# Tuning a nanobody against the penicillinase repressor

The nanobody covered a mixed surface on the penicillinase repressor: a small β-sheet, its neighboring hydrophobic loops, and a helix bearing methionines and acidic side chains. All structures and effects here were computed rather than measured, with each outcome reflecting how a predicted interface was rated.

Target sequence: MVENRLTKVKNMKRLSDCELLVMKCIWDADKDLSVLEIKDALKEKYGRDYERTTICTFGTRLKEKGFVETYRKGHGFRYHPLVSKVDMRDMQMEETLEFWYDNSPVKFMEAFCSNIKMTADEIREIKNLIQKAEQ

Starting nanobody: DVQLVESGGGLVQAGGSLGLSCAASGTILSGVTMGWYRQAPGKQREMVATSTPDGKLLYADSAKGRFTISRDNAKNTVYLQMNSLKPEDTAVYYCNYKSLGRSLEVVDYWGQGTQVTVSS

Folding the sequences together gives this model.
Amino acid sequence: MVENRLTKVKNMKRLSDCELLVMKCIWDADKDLSVLEIKDALKEKYGRDYERTTICTFGTRLKEKGFVETYRKGHGFRYHPLVSKVDMRDMQMEETLEFWYDNSPVKFMEAFCSNIKMTADEIREIKNLIQKAEQ
Amino acid sequence: DVQLVESGGGLVQAGGSLGLSCAASGTILSGVTMGWYRQAPGKQREMVATSTPDGKLLYADSAKGRFTISRDNAKNTVYLQMNSLKPEDTAVYYCNYKSLGRSLEVVDYWGQGTQVTVSS
């Protein structure tokens, strides 16, 4: 009863694909970006040529969702990430493992090895990582 | 469950210094963003300083050069060292911890706050 009530009320919105790309631009930068710098990065790295007002809308949504803080510097606002790329990456991995692989690293590795080609160097590095975790 | 307990508040004269601490229990703090916010009477809560796990820091303009955020992951504790305090710094200071939920939403955890009063 209580669990069902909470589930129905607490369906939080995910980041859109566009919002995630904006965050990727922010995370990959060595500094806090302005709207124009985000616009340029989206076009250069992802081929997404959005209007400035559209980028501002994405920024506002990201701030409302708690992913960035904004502050003024010079003529416009800068965007500072409040969620790290590593945290997002790791949570998405956990979600994927739970949804598709029953929280089984073995099932994930079976699927990965069946579908992804790896170089001999990559296989060697992966074997070393597994051996290191065993120690 | 995450619990955040702030301490170190009090009354201090203008120009003085005060160190705040926030101890967390129930969760390891590595891998999360921690911050200090403050709320003066009649004003909205505002960011003072944030620290991401990957070392990105942000300070409010009013805090730059005077306040320093730091963290001790071994003690699950975050600190705010406040120097050159001004009467304008008078506020309740809140510790904040941000994590991601299952739907990749941001979940904020807040402490109960500690009062800082700066007299002239």
């Amino acid at each position: 009863m209580v669990e069902n009530r909470l589930t129905k009320v607490k369906n939080m919105k995910r980041l859109s694909d566009c919002e995630l790309l904006v965050m990727k631009c922010i995370w990959d930068a060595d500094k806090d970006l302005s709207v124009l710098e985000i616009k340029d990065a989206l076009k250069e790295k992802y081929g997404r040529d959005y209007e400035r007002t559209t980028i501002c809308t994405f920024g506002t949504r990201l701030k409302e969702k708690g992913f960035v803080e904004t502050y003024r510097k010079g003529h416009g606002f800068r965007y500072h990430p409040l969620v790290s790329k590593v945290d997002m990456r790791d949570m998405q991995m956990e979600e994927t493992l739970e949804f598709w692989y029953d929280n089984s690293p073995v099932k994930f590795m079976e699927a990965f090895c069946s579908n992804i080609k790896m170089t001999a160097d990559e296989i060697r590095e992966i074997k070393n990582l597994i051996q290191k975790a065993e120690q | 469950d995450v619990q955040l307990v702030e301490s170190g508040g009090g009354l201090v004269q203008a120009g003085g210094s005060l160190g705040l601490s926030c101890a967390a229990s129930g969760t390891i703090l590595s891998g999360v963003t921690m911050g200090w916010y403050r709320q003066a009477p009649g004003k909205q809560r505002e960011m003072v300083a944030t620290s991401t796990p990957d070392g990105k820091l942000l300070y409010a303009d009013s805090a730059k050069g005077r306040f320093t955020i730091s963290r001790d992951n071994a003690k699950n504790t975050v600190y705010l060292q406040m120097n050159s305090l001004k009467p304008e710094d008078t506020a309740v200071y809140y510790c904040n911890y941000k994590s991601l939920g299952r739907s990749l939403e941001v979940v904020d955890y807040w402490g109960q706050g500690t009062q800082v009063t700066v007299s002239s």

Numbering is sequential along each chain, not by an antibody scheme. Residues belong to the nanobody unless marked as the target's.

## 1. K56->N/V106->K

K56 in CDR2 lay against target H80 and P81, and V106 in CDR3 against target K65, G66 and F67. Predicted binding was far weaker for this mutant. It could not be placed reliably on the target, so no contacts explain the loss, although burying a lysine beside a phenylalanine would plausibly be costly.

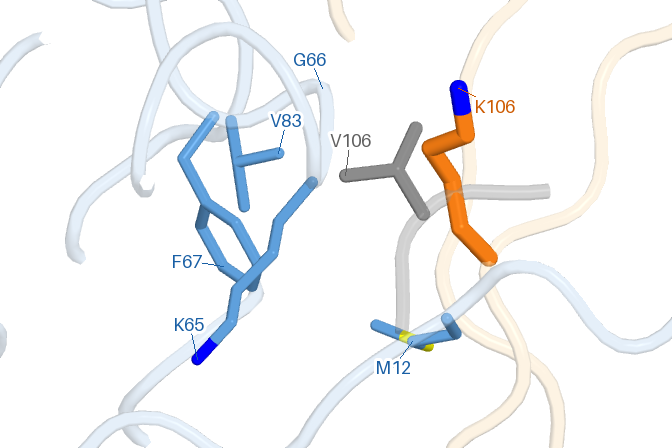
V106->K with target K65, G66 and F67, showing the old side chain in gray, the new in orange and the target's residues in blue. Dashes in these pictures mark polar contacts in a single prediction; only those that persist from model to model count as bonds in the text.

## 2. P53->S/L58->V/S103->H

In CDR2, P53 grazed target S84 and D87, while L58 covered target E69, Y71 and H80. S103 in CDR3 skimmed target R14. Expected affinity hardly changed. S53 hydrogen-bonded to target D87 and the H103 backbone to target R14, perhaps offsetting the shorter V58's lost contact with target E69.

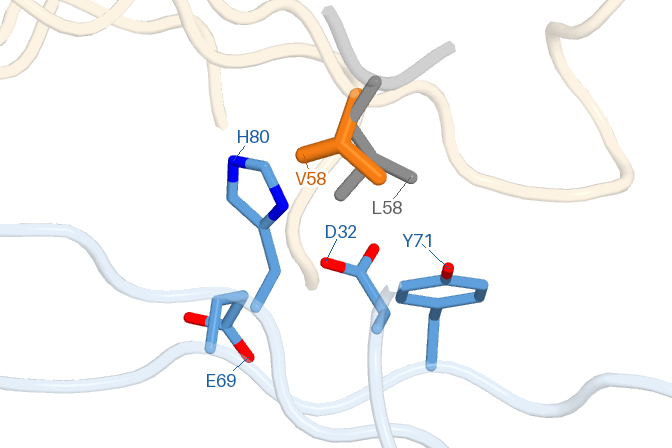
L58->V with target E69, Y71 and H80.

## 3. L57->Y/G101->Y/V106->T

L57 brushed target H80, G101 brushed target M91, and V106 rested on target K65–F67. Together, the substitutions were expected to reduce affinity. The nanobody shifted, neither tyrosine found a firm partner, and L104 left target M91 and Q92. A hydrogen bond from T106 to the target K65 backbone apparently did not compensate.

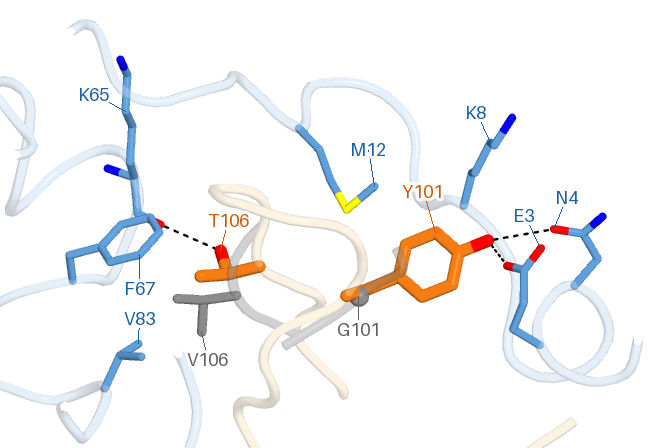
V106->T/G101->Y with target M12, K65 and F67.

## 4. G31->Y/T52->W/R102->H

G31 in CDR1 and T52 in CDR2 scarcely reached target D87 and P81, respectively, while R102 formed a salt bridge with target E98. Predicted affinity fell sharply. No dependable binding geometry emerged, leaving aromatic crowding and the lost positive charge as guesses.

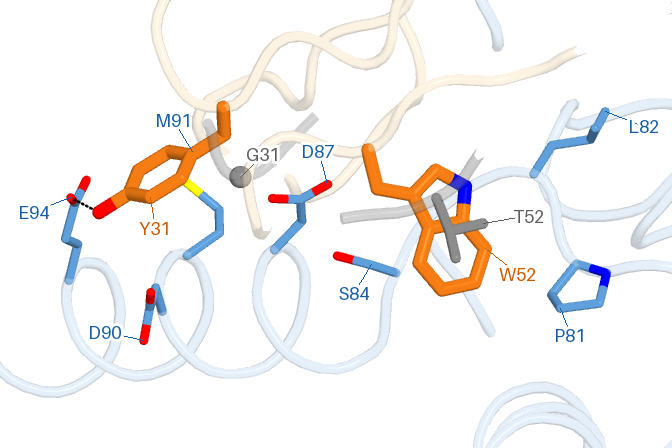
T52->W/G31->Y with target P81, L82 and D87.

## 5. G31->R/L100->M/E105->T

G31 sat near target D87, and E105 near target M12. L100 occupied a patch formed by target F67, V83, D87, M88 and M91. Predicted binding was stronger, and this mutant replaced the starting sequence as the working design.

R31 formed salt bridges with target D87 and D90, M100 kept leucine's partners, and T105 settled against target M12 and R14. R102 also gained a salt bridge to target E95. Better charge pairing with the acidic helix probably contributed.

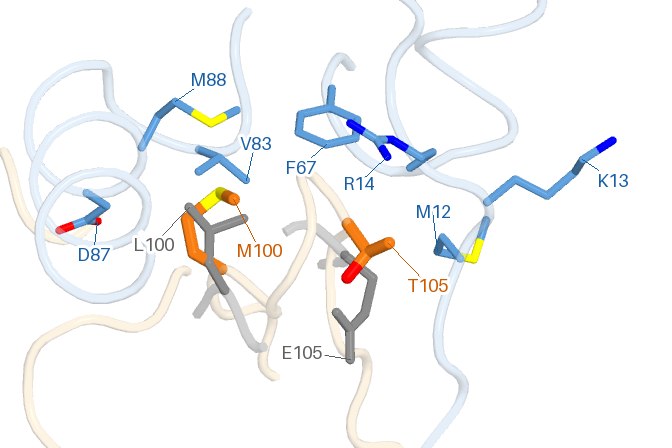
L100->M/E105->T with target M12, R14, F67 and M88.

## 6. M100->L/T105->E

This mutant reversed two substitutions while keeping R31. M100 had filled the patch around target V83, and T105 had touched target M12 and R14. The reversal was expected to reduce affinity. L100 held the same partners, but E105 moved to target N11 and R102 lost target E95. Thus M100, T105 or both appeared to matter beyond any effect of R31.

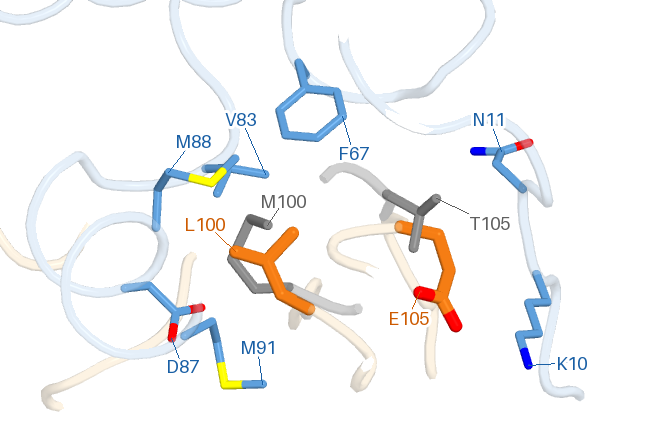
M100->L/T105->E with target N11, F67 and M88.

## 7. T33->V/M100->K/T105->I

T33 in CDR1 hydrogen-bonded to the target L82 backbone, M100 sat in its largely nonpolar patch, and T105 met target M12 and R14. Much weaker binding was predicted. The nanobody moved, with K100 retaining only target M91 and I105 touching target K10. V33 contacted target L82 but lacked the bonding hydroxyl. That loss and lysine's poor fit to the patch were both plausible causes.

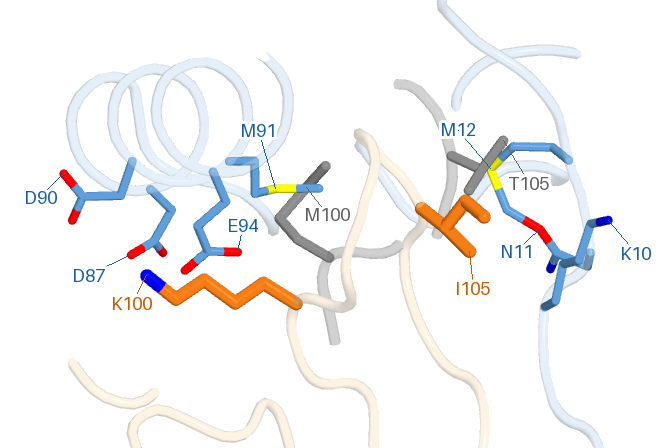
M100->K/T105->I with target K10, D87 and M91.

## 8. P53->V/D108->E

P53 made only glancing contact with target D87, as did D108 in CDR3 with target K8, V9 and M12. The pair was expected to enhance affinity and was carried into the working design.

V53 nestled against target L82 and V83, while T52 and D54 engaged target H80. E108 touched target M12 and paired backbone to backbone with target K10, and framework L4 reached target T7. Added hydrophobic burial, strand-like pairing with the target's N-terminal segment, or both could explain the gain.

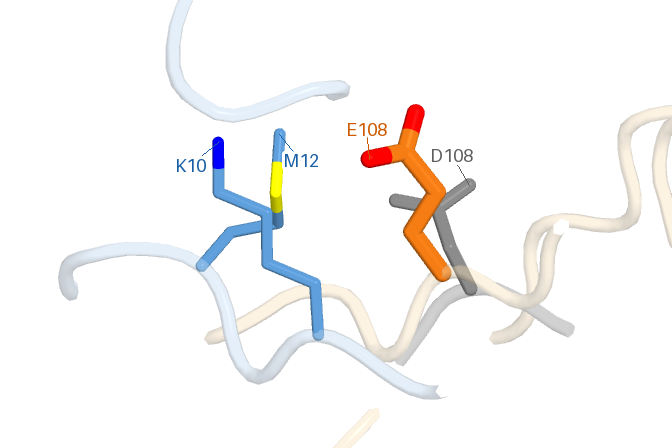
D108->E with target K10 and M12.

## 9. R31->A/E108->R

R31 had a hydrogen bond to target S84 and a salt bridge to target D87, while E108 lay along target K10 and M12. Predicted binding weakened. A31 hardly reached the helix, R108 turned to the target E64 backbone, and V106 lost its backbone bond with target M12. Both charge pairing and strand pairing seemed to suffer.

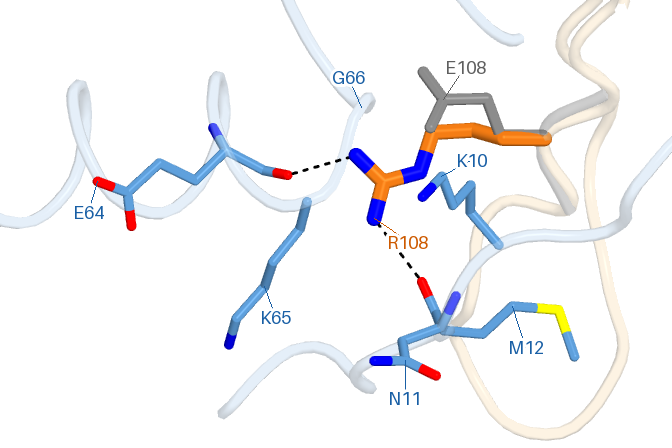
E108->R with target K10, M12 and E64.

## 10. M100->A/G101->Y

M100 contacted target V83, D87 and M88, and G101 grazed target M91. Predicted affinity stayed about level, so the working design stood. A100 still reached the helix, and Y101 leaned on target M12. New S103 hydrogen bonds to target R14 and E95 may have balanced contacts lost by R102 and V106.

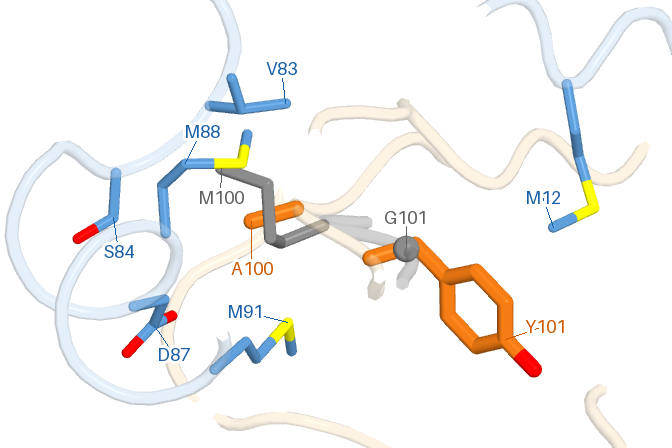
M100->A/G101->Y with target M12, M88 and M91.

## 11. R102->K/V106->I

R102 lay across target M91 and formed salt bridges with target E95 and E98. V106 touched target M12, G66, F67 and V83. These substitutions were expected to reduce affinity. I106 kept valine's contacts, whereas K102 lost the salt bridges. This suggested that arginine's longer reach and broad guanidinium group mattered, although isoleucine's bulk could also have contributed.

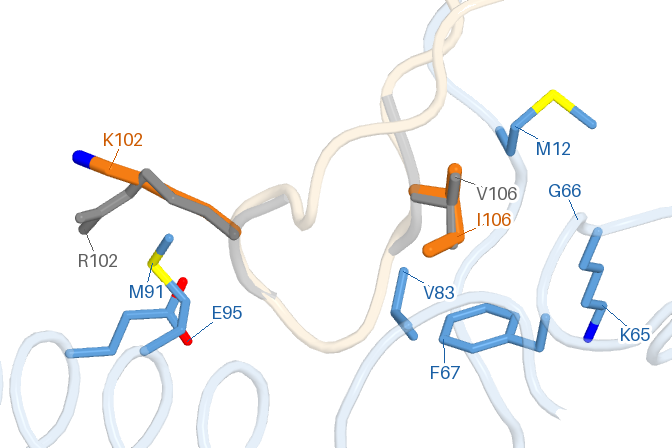
V106->I/R102->K with target M12, F67, M91 and E95.

## 12. T52->S/M100->L/V106->L

T52 hydrogen-bonded to target H80, M100 met target V83, D87 and M88, and V106 paired with the target M12 backbone. Modelled affinity dropped steeply. L100 preserved its contacts, but S52 disengaged and the L106 backbone bond moved to target K13. L4 also lost target T7, suggesting a disturbed alignment along the target's N-terminal segment.

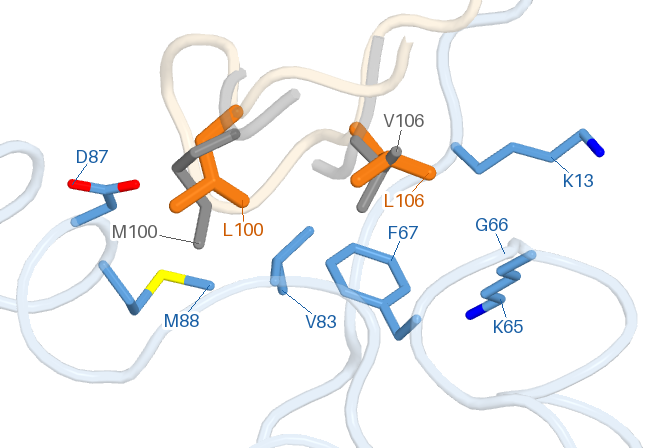
V106->L/M100->L with target K13, F67 and V83.

## 13. R31->T/R102->Y/E108->T

The arginines paired with target D87, E95 and E98, and E108 bonded to the target K10 backbone. This mutant was predicted to bind far more weakly. T31 had no stable partner, Y102 touched the helix without salt bridges, and T108 paired with target V9 instead. Removing both positive charges from the acidic helix was a likely cause.

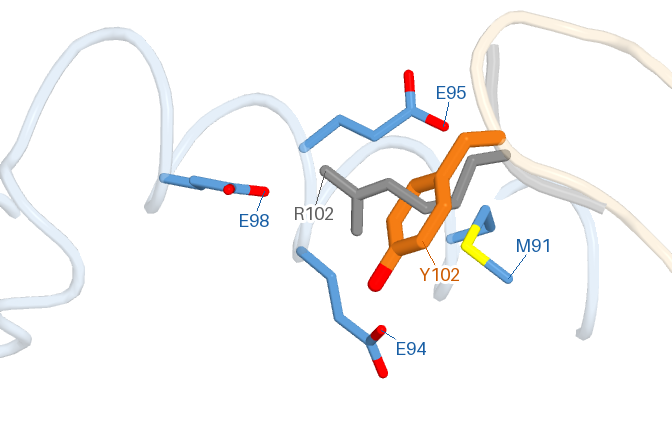
R102->Y with target M91, E95 and E98.

## 14. K56->L/M100->V/L104->K

K56 formed a salt bridge with target D32, M100 adjoined target V83, D87 and M88, and L104 contacted target R14, M88 and Q92. Predicted binding was essentially unchanged, and the mutant was not kept. V100 fitted the patch, while K104 preserved a backbone bond to target L15 and gained a salt bridge to target D17. That may have offset the bridges lost at positions 56 and 31.

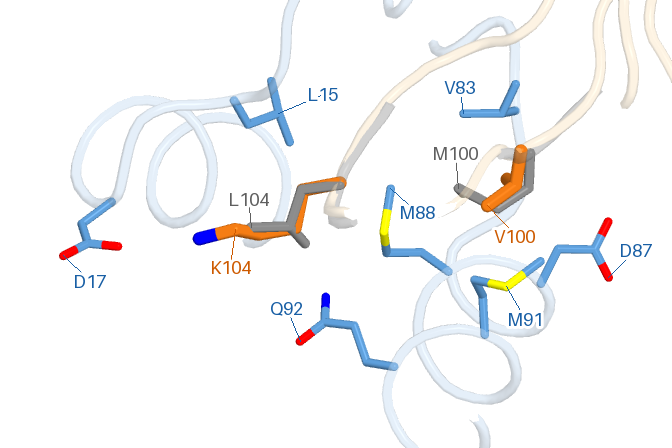
L104->K/M100->V with target L15, D17 and M88.

## 15. T52->S/S103->A/V106->L

T52 engaged target H80, while the S103 and V106 backbones bonded to target E95 and M12, respectively. The combination was expected to reduce affinity greatly. A103 kept its bond, but S52 and D54 lost their bonds to target H80, and L106 left target M12. Mutant 12 shared T52->S/V106->L, suggesting that one or both original β-branched residues mattered.

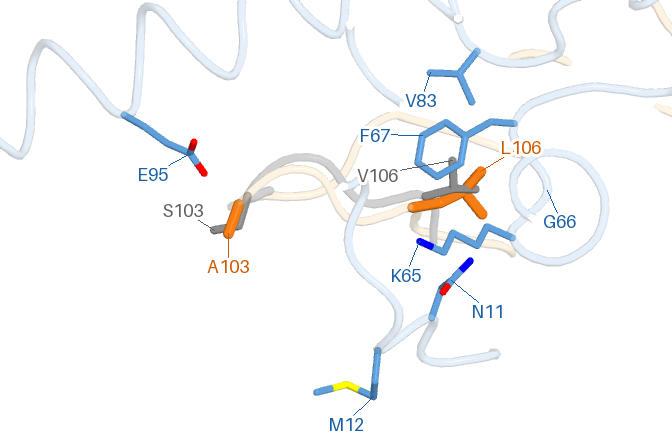
V106->L/S103->A with target M12, F67 and E95.

## 16. K56->L/R102->Y/S103->L

K56 paired with target D32, R102 with target E95 and E98, and the S103 backbone with target E95. Weaker binding was predicted. Y102 hydrogen-bonded to target E94, and L103 reached target R5, L6 and V9. These additions apparently could not replace the lost salt bridges and V106's backbone bond to target M12.

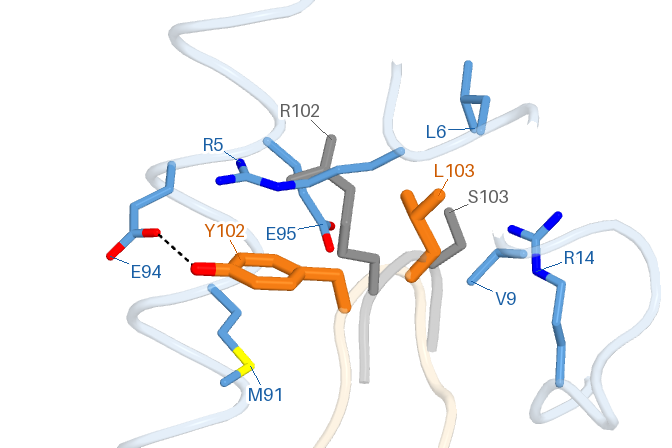
R102->Y/S103->L with target R5, L6, E94 and E95.

## 17. G101->T/L104->G/V107->A

G101 skimmed target M91, and V107 target V9–N11. L104 rested on target R14, M88 and Q92 and bonded to the target L15 backbone. Expected affinity was much lower. T101 and A107 remained peripheral, while G104 retained only faint contacts. Replacing a hydrophobic anchor with flexible glycine was the likeliest explanation.

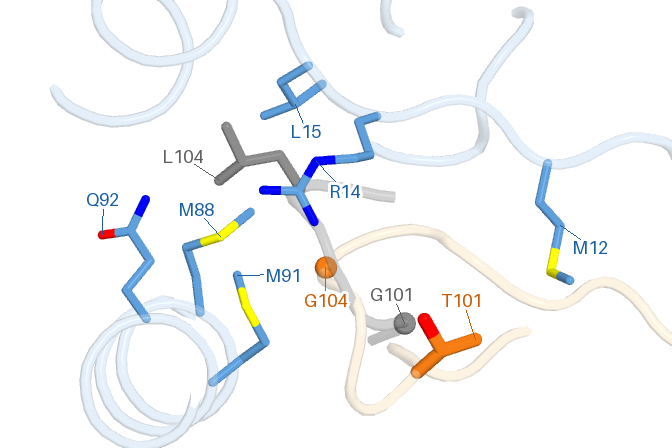
L104->G/G101->T with target R14, L15, M88 and Q92.

## What this target wants from a binder

The best design was mutant 8, carrying G31->R/P53->V/L100->M/E105->T/D108->E. Its interface was modelled with confidence, and predicted binding was far stronger than at the start.

Final nanobody: DVQLVESGGGLVQAGGSLGLSCAASGTILSRVTMGWYRQAPGKQREMVATSTVDGKLLYADSAKGRFTISRDNAKNTVYLQMNSLKPEDTAVYYCNYKSMGRSLTVVEYWGQGTQVTVSS

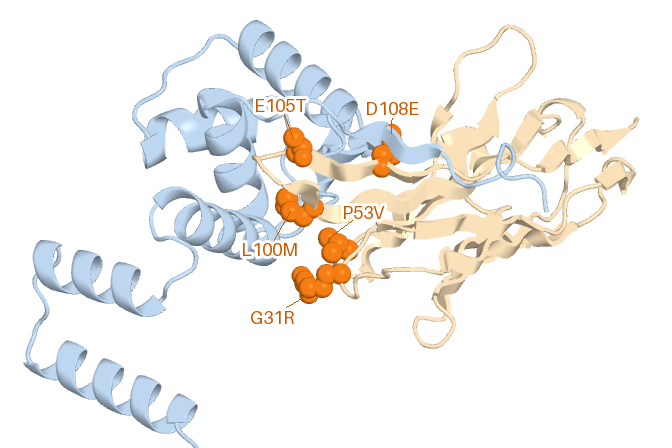
The final complex, with the target pale blue, the nanobody pale orange and side chains that differ from the start as orange spheres.

The predictions favored arginines at 31 and 102 facing the acidic helix, with T33, T52 and V53 supplying hydrogen bonds and compact packing around target H80–V83. They also favored backbone pairing with the target's N-terminal segment through L104, V106, E108 and framework W110.

In the combinations tried, position 100 accepted methionine, alanine or valine, and 104 accepted a long side chain, either leucine or lysine. Every mutant that replaced R102 or V106 had weaker predicted binding. Lysine at 100, glycine at 104, and serine or tryptophan at 52 also looked worth avoiding, although each was tested only alongside other substitutions.